Designing a nanobody against a Bodo saltans heat shock protein

An aspartate, flanked along its strand by an isoleucine and a valine, was the most distinctive residue of the site. The target was the putative heat shock protein 20 of Bodo saltans, possibly a single domain of it, and the binder was a nanobody. Every structure and binding outcome here was predicted by computation, and none was measured in an experiment.

Target sequence: MKQMGGSSRYFAMTSSGWQPTTDVVQSERGYRVVTDLAGVKKDDIDVTMENNKLCISGNRPLPEWAQKDHSIVMNERGYGRFERCLQLPNAVQESTLRAALSDGVLEVTMDKIPTTTANTVRGANHIKID

Starting nanobody: EVQLVESGGGLVQPGGSLRLSCAASGRTSSIKVMAWFRQAPGQEREFVAGINFVFDSTLYADSVRGRFTNSRDNSKNTLYLQMNSLRAEDTAVYYCAAARRASGKISPEPSSYDYWGQGTLVTVSS

Computed backbone of the complex, before any changes:
């Protein structure tokens, strides 16, 4: 599973509950994580970043119509709690973490820590504050 | 560790204005939500206003909506509470609080906050 270039770090994904479909893209600047959460309210979504691991979690409750006087014919949608966590191979600047929910799609963005200057300035912009 | 220091409290007449500041230091890049709480003598801490930096959203208690404005200076890691049209019932110790988790909902519960300042007294009296 190692990649060329001497690095052995890989993306790792863990999930619990139902699993919303998710795309992850990257550039030299950072990561964009795009997750389908139709019917999930912003207030029911948590986004966390610890130890360079992004976690998206929340709840999609059963709608009222699904709870009464209906027999199931097909049930492909996930309901209830969900959590998806993504271990990121590159270090990120946590202060740049942003999230937006629009049209049932959650977009999470964050910037990578620049790697062009070893040993000197990596944390100067983000680690030492006051 | 994150440290929060409030300033700007004092004595003000009803109808007056006051601006509180909360300076954050230490590992402030981990902070995702900042909020103001207040506590009058003999009462529990009450949520006043909050800002979520990840979802770029705000929440105000009904009792202060339209009179108080919460804002942040990103470059200085400082949270401000502009308090206008002050009333006697706004008299309290005001606390700054911060959380490392970014819920889409800004929590009004003190238990949701990881770091707390020491407080600054605001007295509204004629």
């Amino acid at each position: 599973m190692k990649q060329m270039g001497g690095s052995s770090r890989y993306f790792a994904m863990t999930s619990s509950g139902w699993q919303p479909t998710t795309d992850v893209v990257q550039s030299e600047r950072g990561y964009r994580v795009v997750t389908d959460l139709a019917g999930v309210k912003k207030d029911d979504i948590d986004v966390t970043m610890e130890n360079n691991k992004l976690c998206i979690s929340g709840n999609r409750p059963l709608p009222e119509w699904a709870q009464k006087d209906h027999s199931i014919v097909m049930n492909e949608r996930g309901y209830g709690r969900f959590e998806r966590c993504l271990q990121l191979p590159n270090a990120v600047q946590e202060s740049t973490l942003r999230a937006a929910l629009s049209d049932g799609v959650l977009e999470v963005t964050m910037d990578k820590i620049p790697t062009t200057t070893a040993n000197t300035v990596r944390g100067a912009n983000h680690i030492k504050i006051d | 560790e994150v440290q929060l220091v409030e300033s700007g409290g004092g004595l003000v007449q009803p109808g007056g204005s006051l601006r509180l500041s909360c300076a954050a230091s230490g590992r402030t890049s981990s902070i995702k939500v900042m909020a103001w709480f207040r506590q009058a003598p003999g009462q529990e801490r009450e949520f006043v206003a909050g800002i979520n930096f990840v979802f770029d959203s705000t929440l105000y208690a009904d009792s202060v909506r339209g009179r108080f404005t919460n804002s942040r200076d990103n470059s200085k890691n400082t949270l401000y509470l502009q308090m206008n049209s002050l009333r006697a019932e706004d008299t309290a110790v005001y606390y700054c609080a911060a959380a490392r988790r970014a819920s889409g909902k800004i929590s009004p519960e003190p238990s949701s906050y990881d770091y707390w300042g020491q407080g600054t007294l605001v007295t509204v009296s004629s």

Numbering runs sequentially along each chain, without an antibody scheme. The binder's CDR3 loop made backbone hydrogen bonds to the target's Ile45 and Val47, on either side of that aspartate, Asp46. CDR2 lay against the target's Leu97 to Ala99, and CDR1 reached its helical Glu94. All mutations were in the binder, each candidate was built on the current lead, and the starting nanobody held that role first.

The first candidate carried Lys32→Tyr in CDR1 and Ser103→Arg in CDR3. Against the current lead, it was predicted to win on affinity. Lys32 had formed a salt bridge with the target's Glu94, whereas tyrosine hydrogen-bonded to that residue's backbone and packed against both it and Leu97. Arg103 traded serine's hydrogen bond to the target's Asp46 for packing, and binder Ala102 gained contact with the target's Val47. Broader packing plausibly outweighed an exposed salt bridge, though neither mutation could be credited alone. Both were carried forward.

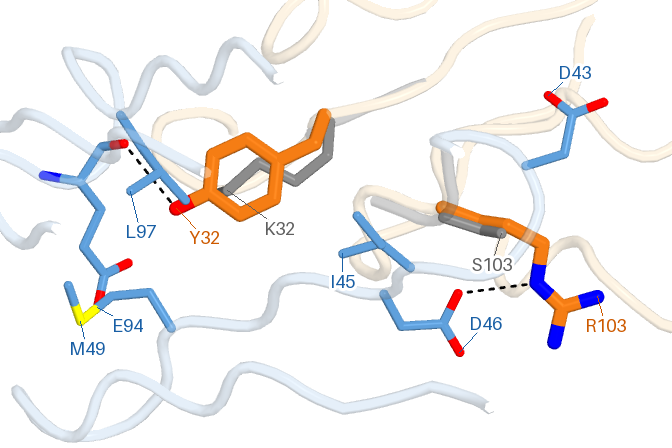
Lys32→Tyr and Ser103→Arg near the target's Asp46, Glu94 and Leu97, with old side chains gray, new ones orange and target residues blue. In every panel, a dashed line is a polar contact in that particular model; the text follows the consensus of the predictions, so the two can differ.

The Phe55→Ser, Gly104→Leu candidate looked, in the model, like a far worse binder than the current lead. Phe55 in CDR2 had rested on the target's Lys42, Ile45, Val47, Ala99 and Leu106, a largely hydrophobic patch, while Gly104 in CDR3 bonded backbone to backbone with Ile45. The variant found no reliable placement. Serine was probably too small and polar for the patch, and leucine may have crowded the paired backbones.

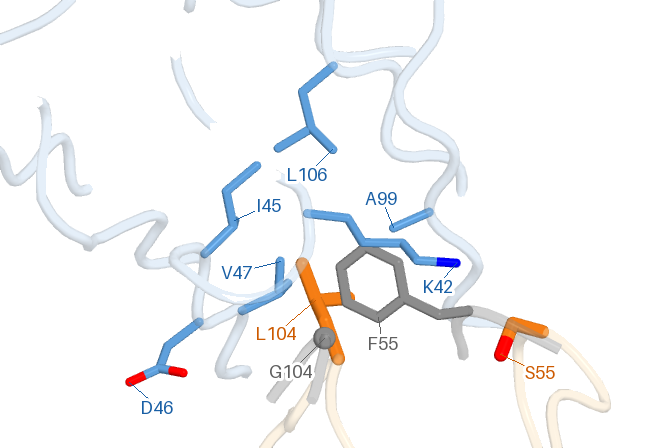
Phe55→Ser and Gly104→Leu laid onto the earlier pose, with the target's Ile45, Val47 and Leu106.

Carrying Val54→Ile and Arg103→Lys, the binder was expected to attach much less firmly. Val54 in CDR2 had packed on the target's Leu97, Arg98 and Ala99, with a backbone hydrogen bond to Ala99, and Arg103 had leaned on Asp46. No convincing complex emerged. Both mutations were conservative, and the old contacts did not explain so large a loss.

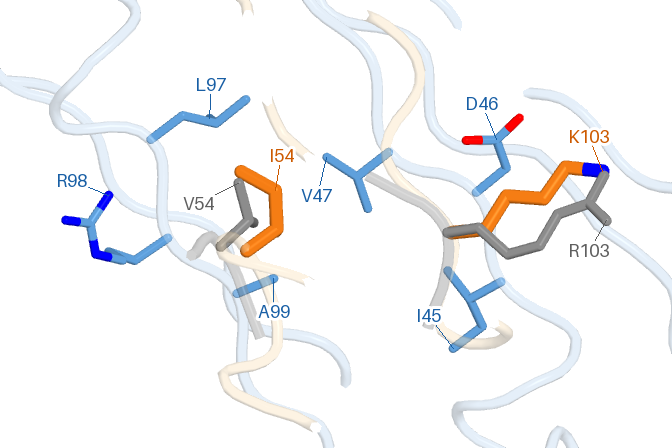
Val54→Ile and Arg103→Lys beside the target's Asp46, Leu97, Arg98 and Ala99.

When Ser30→Asn and Ile106→Ser went into the binder, predicted affinity rose. In CDR1, asparagine kept serine's packing on the target's Glu94 and added a hydrogen bond to the backbone of Met49, perhaps because its amide reached farther. Binder Tyr32 now packed on Met49 too. Position 106 in CDR3 had no steady contact before or after, so the visible gains lay in CDR1, although the serine might have helped indirectly. This candidate became the current lead.

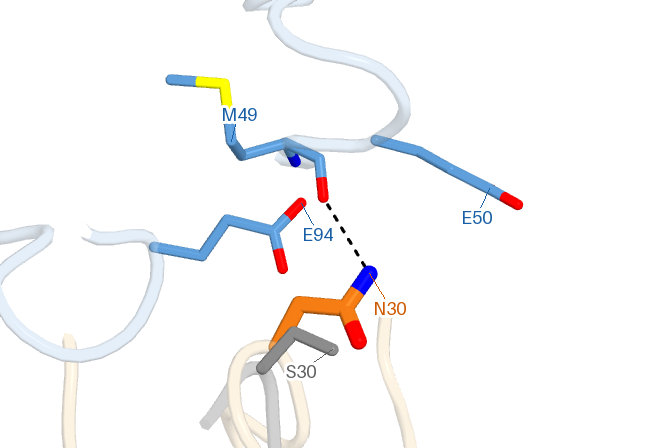
Ser30→Asn with the target's Met49, Glu50 and Glu94.

Against the current lead, the Ser29→Asp, Asn30→Tyr candidate lost heavily on predicted affinity. Ser29 in CDR1 had hydrogen-bonded to the target's Glu94 and, backbone to backbone, to Ser95, while Asn30 held Met49. The model could not position this variant with confidence. Aspartate would put negative charge beside a glutamate, and tyrosine would replace a compact amide with a ring, so either could have been responsible.

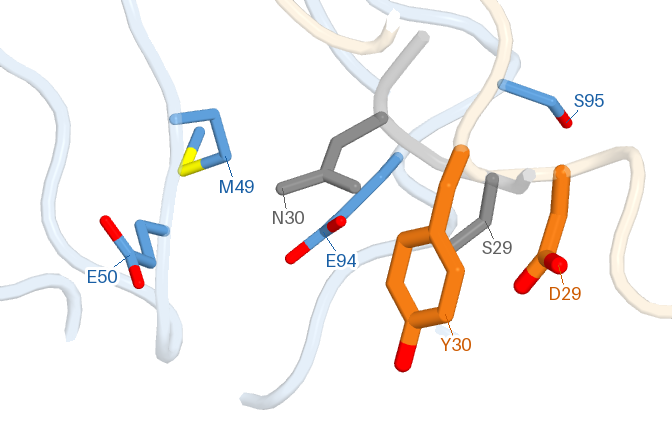
Ser29→Asp and Asn30→Tyr near the target's Met49, Glu94 and Ser95.

The Ser29→Ile, Gly104→Thr candidate looked like a much weaker binder in the prediction. It had no dependable pose, so new contacts could not be read. Isoleucine lacked the hydroxyl that suited Ser29 to the target's Glu94. Threonine, like leucine earlier, added bulk where glycine had met the target's Ile45 backbone, which may have left little room.

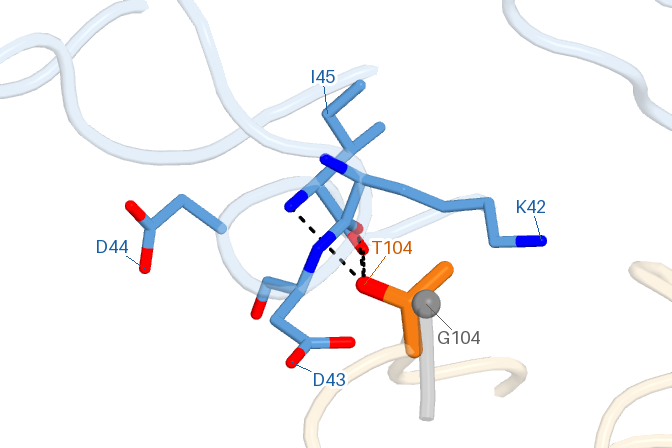
Gly104→Thr beside the target's Lys42, Asp43, Asp44 and Ile45.

Carrying Ser29→His and Val54→Glu, the nanobody was predicted to hold the target far less firmly. Its placement was uncertain. Histidine brought a ring where a small serine had met the target's Glu94 and Ser95. Glutamate might have paired with the target's Arg98, but it also put charge against Leu97 and Ala99, where nonpolar valine had packed.

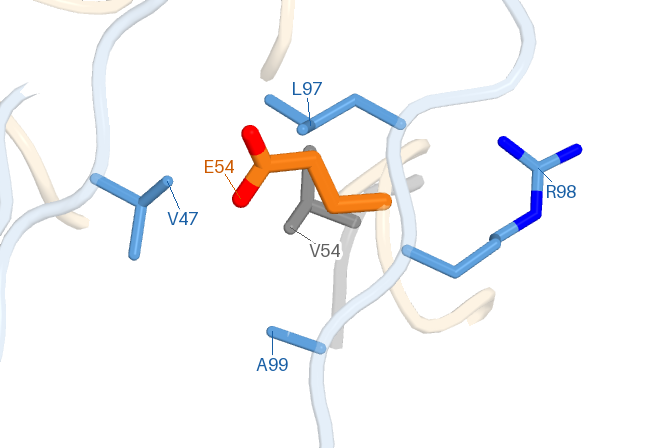
Val54→Glu laid onto the earlier pose, with the target's Leu97, Arg98 and Ala99.

With Tyr32→Arg and Lys105→Pro in the binder, computed affinity fell sharply. Tyr32 had lain across the target's Met49, Glu94 and Leu97, and Lys105 in CDR3 had touched Asp43. No trustworthy arrangement replaced these contacts. Arginine offered a charge for Glu94 but no aromatic ring for its nonpolar neighbors, and proline may have bent the loop next to binder Gly104.

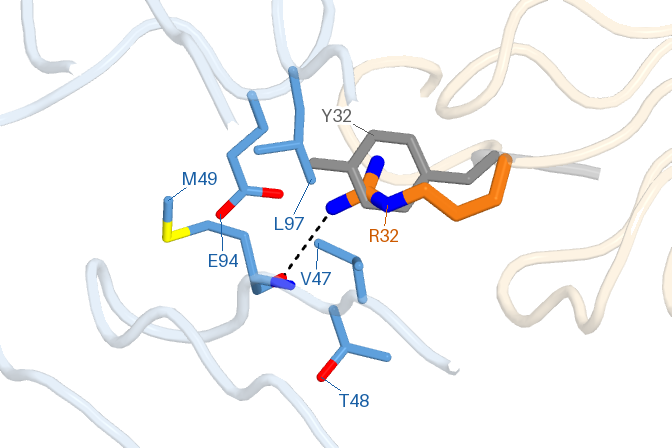
Tyr32→Arg among the target's Met49, Glu94 and Leu97.

Against the current lead, the Tyr32→Leu, Phe55→Leu candidate was a predicted loser by a wide margin. The model did not settle on a complex. Leucine kept both positions hydrophobic, but it could not supply tyrosine's hydrogen bond to the target's Glu94 backbone, and probably covered less of the Val47 and Leu106 patch than phenylalanine had.

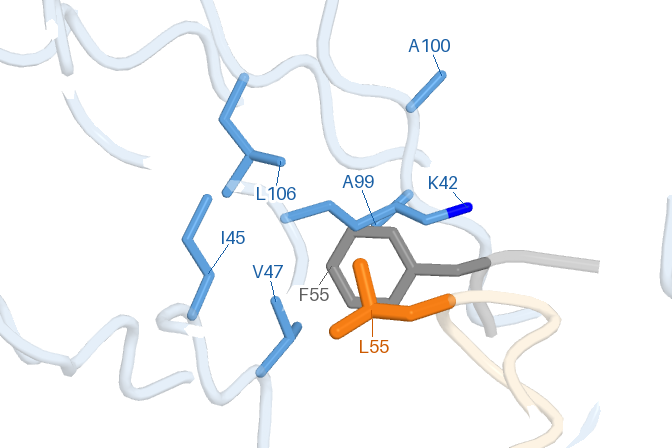
Phe55→Leu facing the target's Ile45, Val47, Ala99 and Leu106.

The Phe55→Leu, Arg103→Ser candidate looked like a worse binder in the model. Leu55 still touched the target's Lys42 and Ala99 but lost Ile45, Val47 and Leu106, although binder Val54 picked up Val47. Arg103, which in the current lead both packed on and salt-bridged to the target's Asp46, gave way to a serine hydrogen bond. Leucine appeared to underfill the patch. Since a pose survived here, Tyr32→Leu had probably contributed to the previous, larger loss.

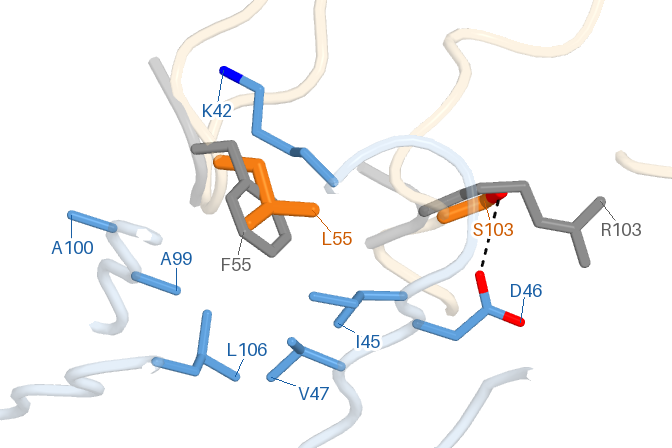
Phe55→Leu and Arg103→Ser with the target's Lys42, Asp46, Val47 and Ala99.

Carrying Ser29→Asn and Arg103→Tyr, the binder was expected to attach far more weakly. Asn29 preserved serine's hydrogen bonding to the target's Glu94 and Ser95. Tyr103 packed on the target's Asp46 without a salt bridge, binder Arg101 lost its own bridge to Asp46, and Phe55 slipped off Ile45. These shifts suggested that the ring disturbed CDR3, without clearing the asparagine.

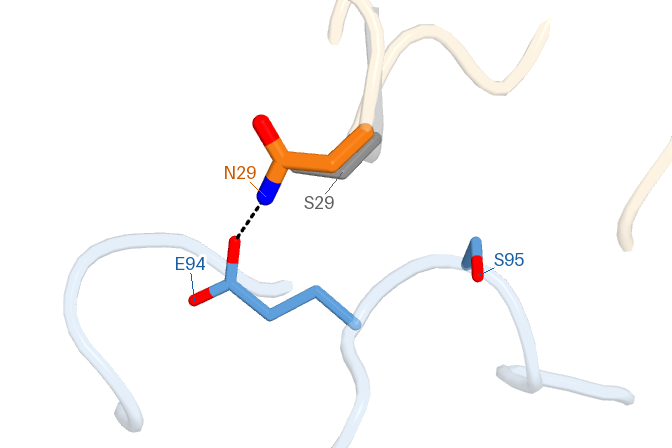
Ser29→Asn beside the target's Glu94 and Ser95.

When Phe55→Tyr and Ala102→Ser were introduced, predicted affinity dropped steeply. Ala102 in CDR3 had packed on the target's Val47 and bonded to its backbone, and Phe55 had touched the same valine. The variant could not be placed reliably. Each mutation added a hydroxyl near nonpolar surface, where burial without a partner would be costly.

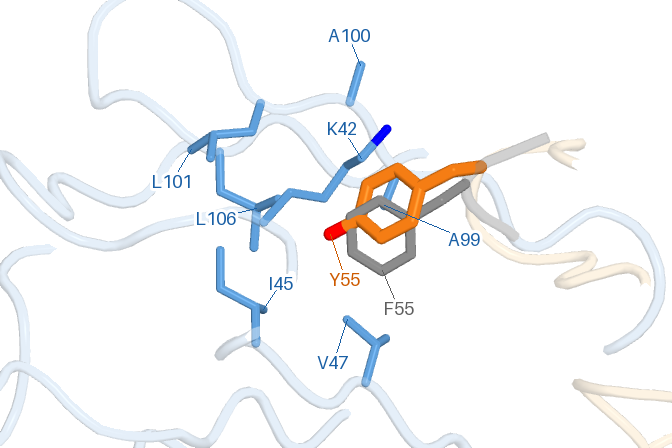
Phe55→Tyr laid onto the earlier pose, with the target's Ile45, Val47, Ala99 and Leu106.

Against the current lead, the Ala102→Val, Arg103→Ser candidate fell far behind on predicted affinity. Val102 kept the backbone bond and packing with the target's Val47, and Ser103 hydrogen-bonded to Asp46 in place of the salt bridge. Elsewhere, binder Asn30 lost its bond to Met49 and Arg101 its packing on Asp46. Ser103 had appeared in a milder loss, so valine's bulk may have shifted the binder, though the retained contacts left this unclear.

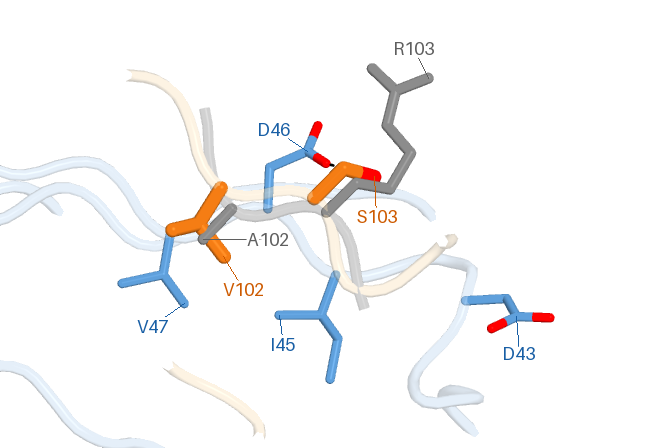
Ala102→Val and Arg103→Ser along the target's Ile45, Asp46 and Val47.

The Arg101→Lys, Arg103→Thr candidate looked, in the model, like a better binder than the current lead. Lys101 in CDR3 kept arginine's packing on the target's Asp46 and Thr48, and Thr103 hydrogen-bonded to Asp46, with neither retaining a salt bridge. Binder Ser106 gained a hydrogen bond to the target's Asp43, while Lys105 loosened from Asp43 and Phe55 from Ile45. Salt bridges to Asp46 thus seemed dispensable, so their loss alone probably did not explain the earlier declines. Smaller side chains may have let the loop settle better. Both mutations were carried forward.

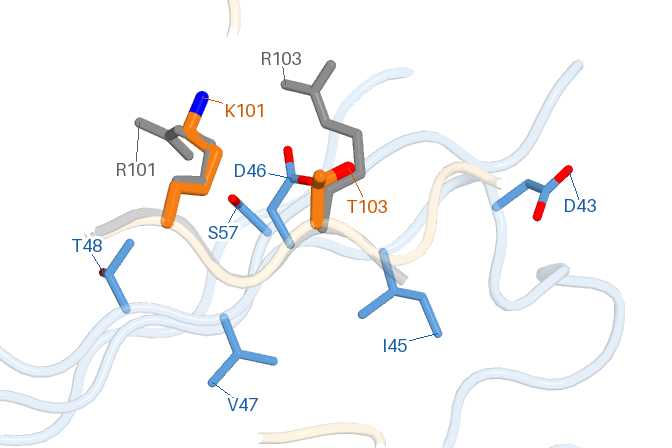
Arg101→Lys and Arg103→Thr with the target's Asp43, Asp46 and Thr48.

Carrying Ala99→Gly and Tyr113→Phe, the binder was predicted to attach with about equal firmness. Neither CDR3 position touched the target steadily before or after, which fitted the tie, although binder Asn30 lost its bond to the target's Met49. The current lead was kept.

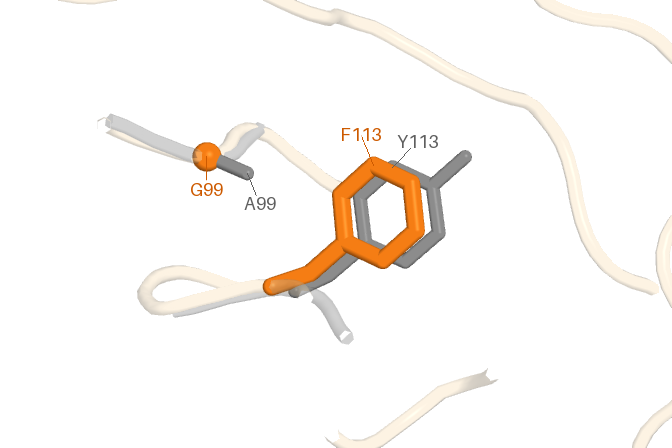
Ala99→Gly and Tyr113→Phe in the binder, with no target residue close enough to draw.

When Lys101→Asp and Lys105→Arg were put in, computed affinity fell a long way. Lys101 had packed on the target's Asp46 and Thr48, while Lys105 only grazed Lys42 and Asp43. No credible pose remained. Repulsion between the new aspartate and the target's Asp46 was the likelier cause, though it was not isolated.

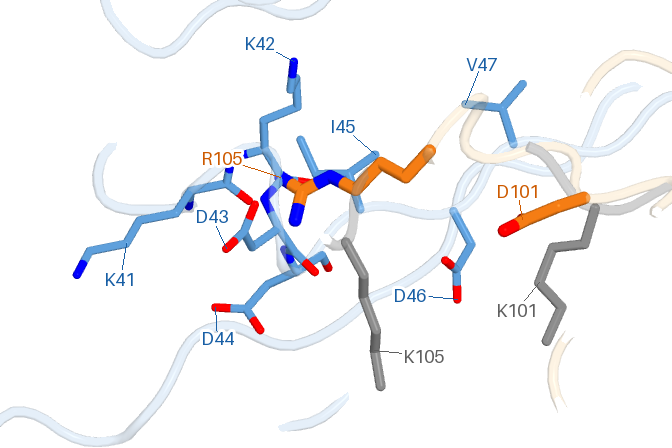
Lys101→Asp and Lys105→Arg laid onto the earlier pose, with the target's Lys42, Asp43 and Asp46.

The best design overall was the Arg101→Lys, Arg103→Thr candidate. It differed from the start by Ser30→Asn, Lys32→Tyr, Arg101→Lys, Ser103→Thr and Ile106→Ser, and was predicted to bind far better, with a confidently modelled interface.

Final nanobody: EVQLVESGGGLVQPGGSLRLSCAASGRTSNIYVMAWFRQAPGQEREFVAGINFVFDSTLYADSVRGRFTNSRDNSKNTLYLQMNSLRAEDTAVYYCAAARKATGKSSPEPSSYDYWGQGTLVTVSS

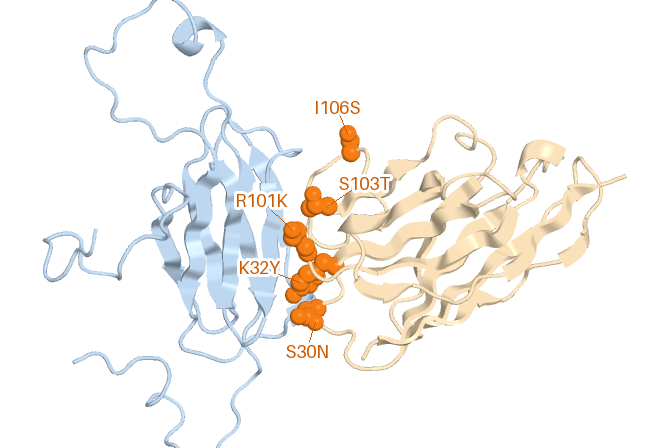
The whole final complex, with the target pale blue, the binder pale orange and side chains that differ from the start as orange spheres.

The predictions favored a binder that paired closely with the target's Ile45 to Val47 strand through small residues, Ala102 and Gly104. Beside these they favored Lys101 packing on the target's Asp46 and Thr48, and the short hydroxyl side chains of Thr103 and Ser106 bonding to Asp46 and Asp43. The nonpolar surface around the target's Val47, Leu97, Ala99 and Leu106 suited Val54 and the plain aromatic ring of Phe55. In CDR1, small polar Ser29, the amide of Asn30 and the ring and hydroxyl of Tyr32 served the target's Met49, Glu94 and Ser95. Binder Arg27 formed a salt bridge with the target's Glu50, and framework Arg72 sat near the like-charged Arg98, but neither was varied.

Because mutations came in pairs, the cautions remained inferences. The predictions disfavored acidic residues facing the target's Asp46 or Glu94, added bulk at binder positions 102 and 104, polar groups on the hydrophobic patch, and loss of the ring at binder position 32 or 55.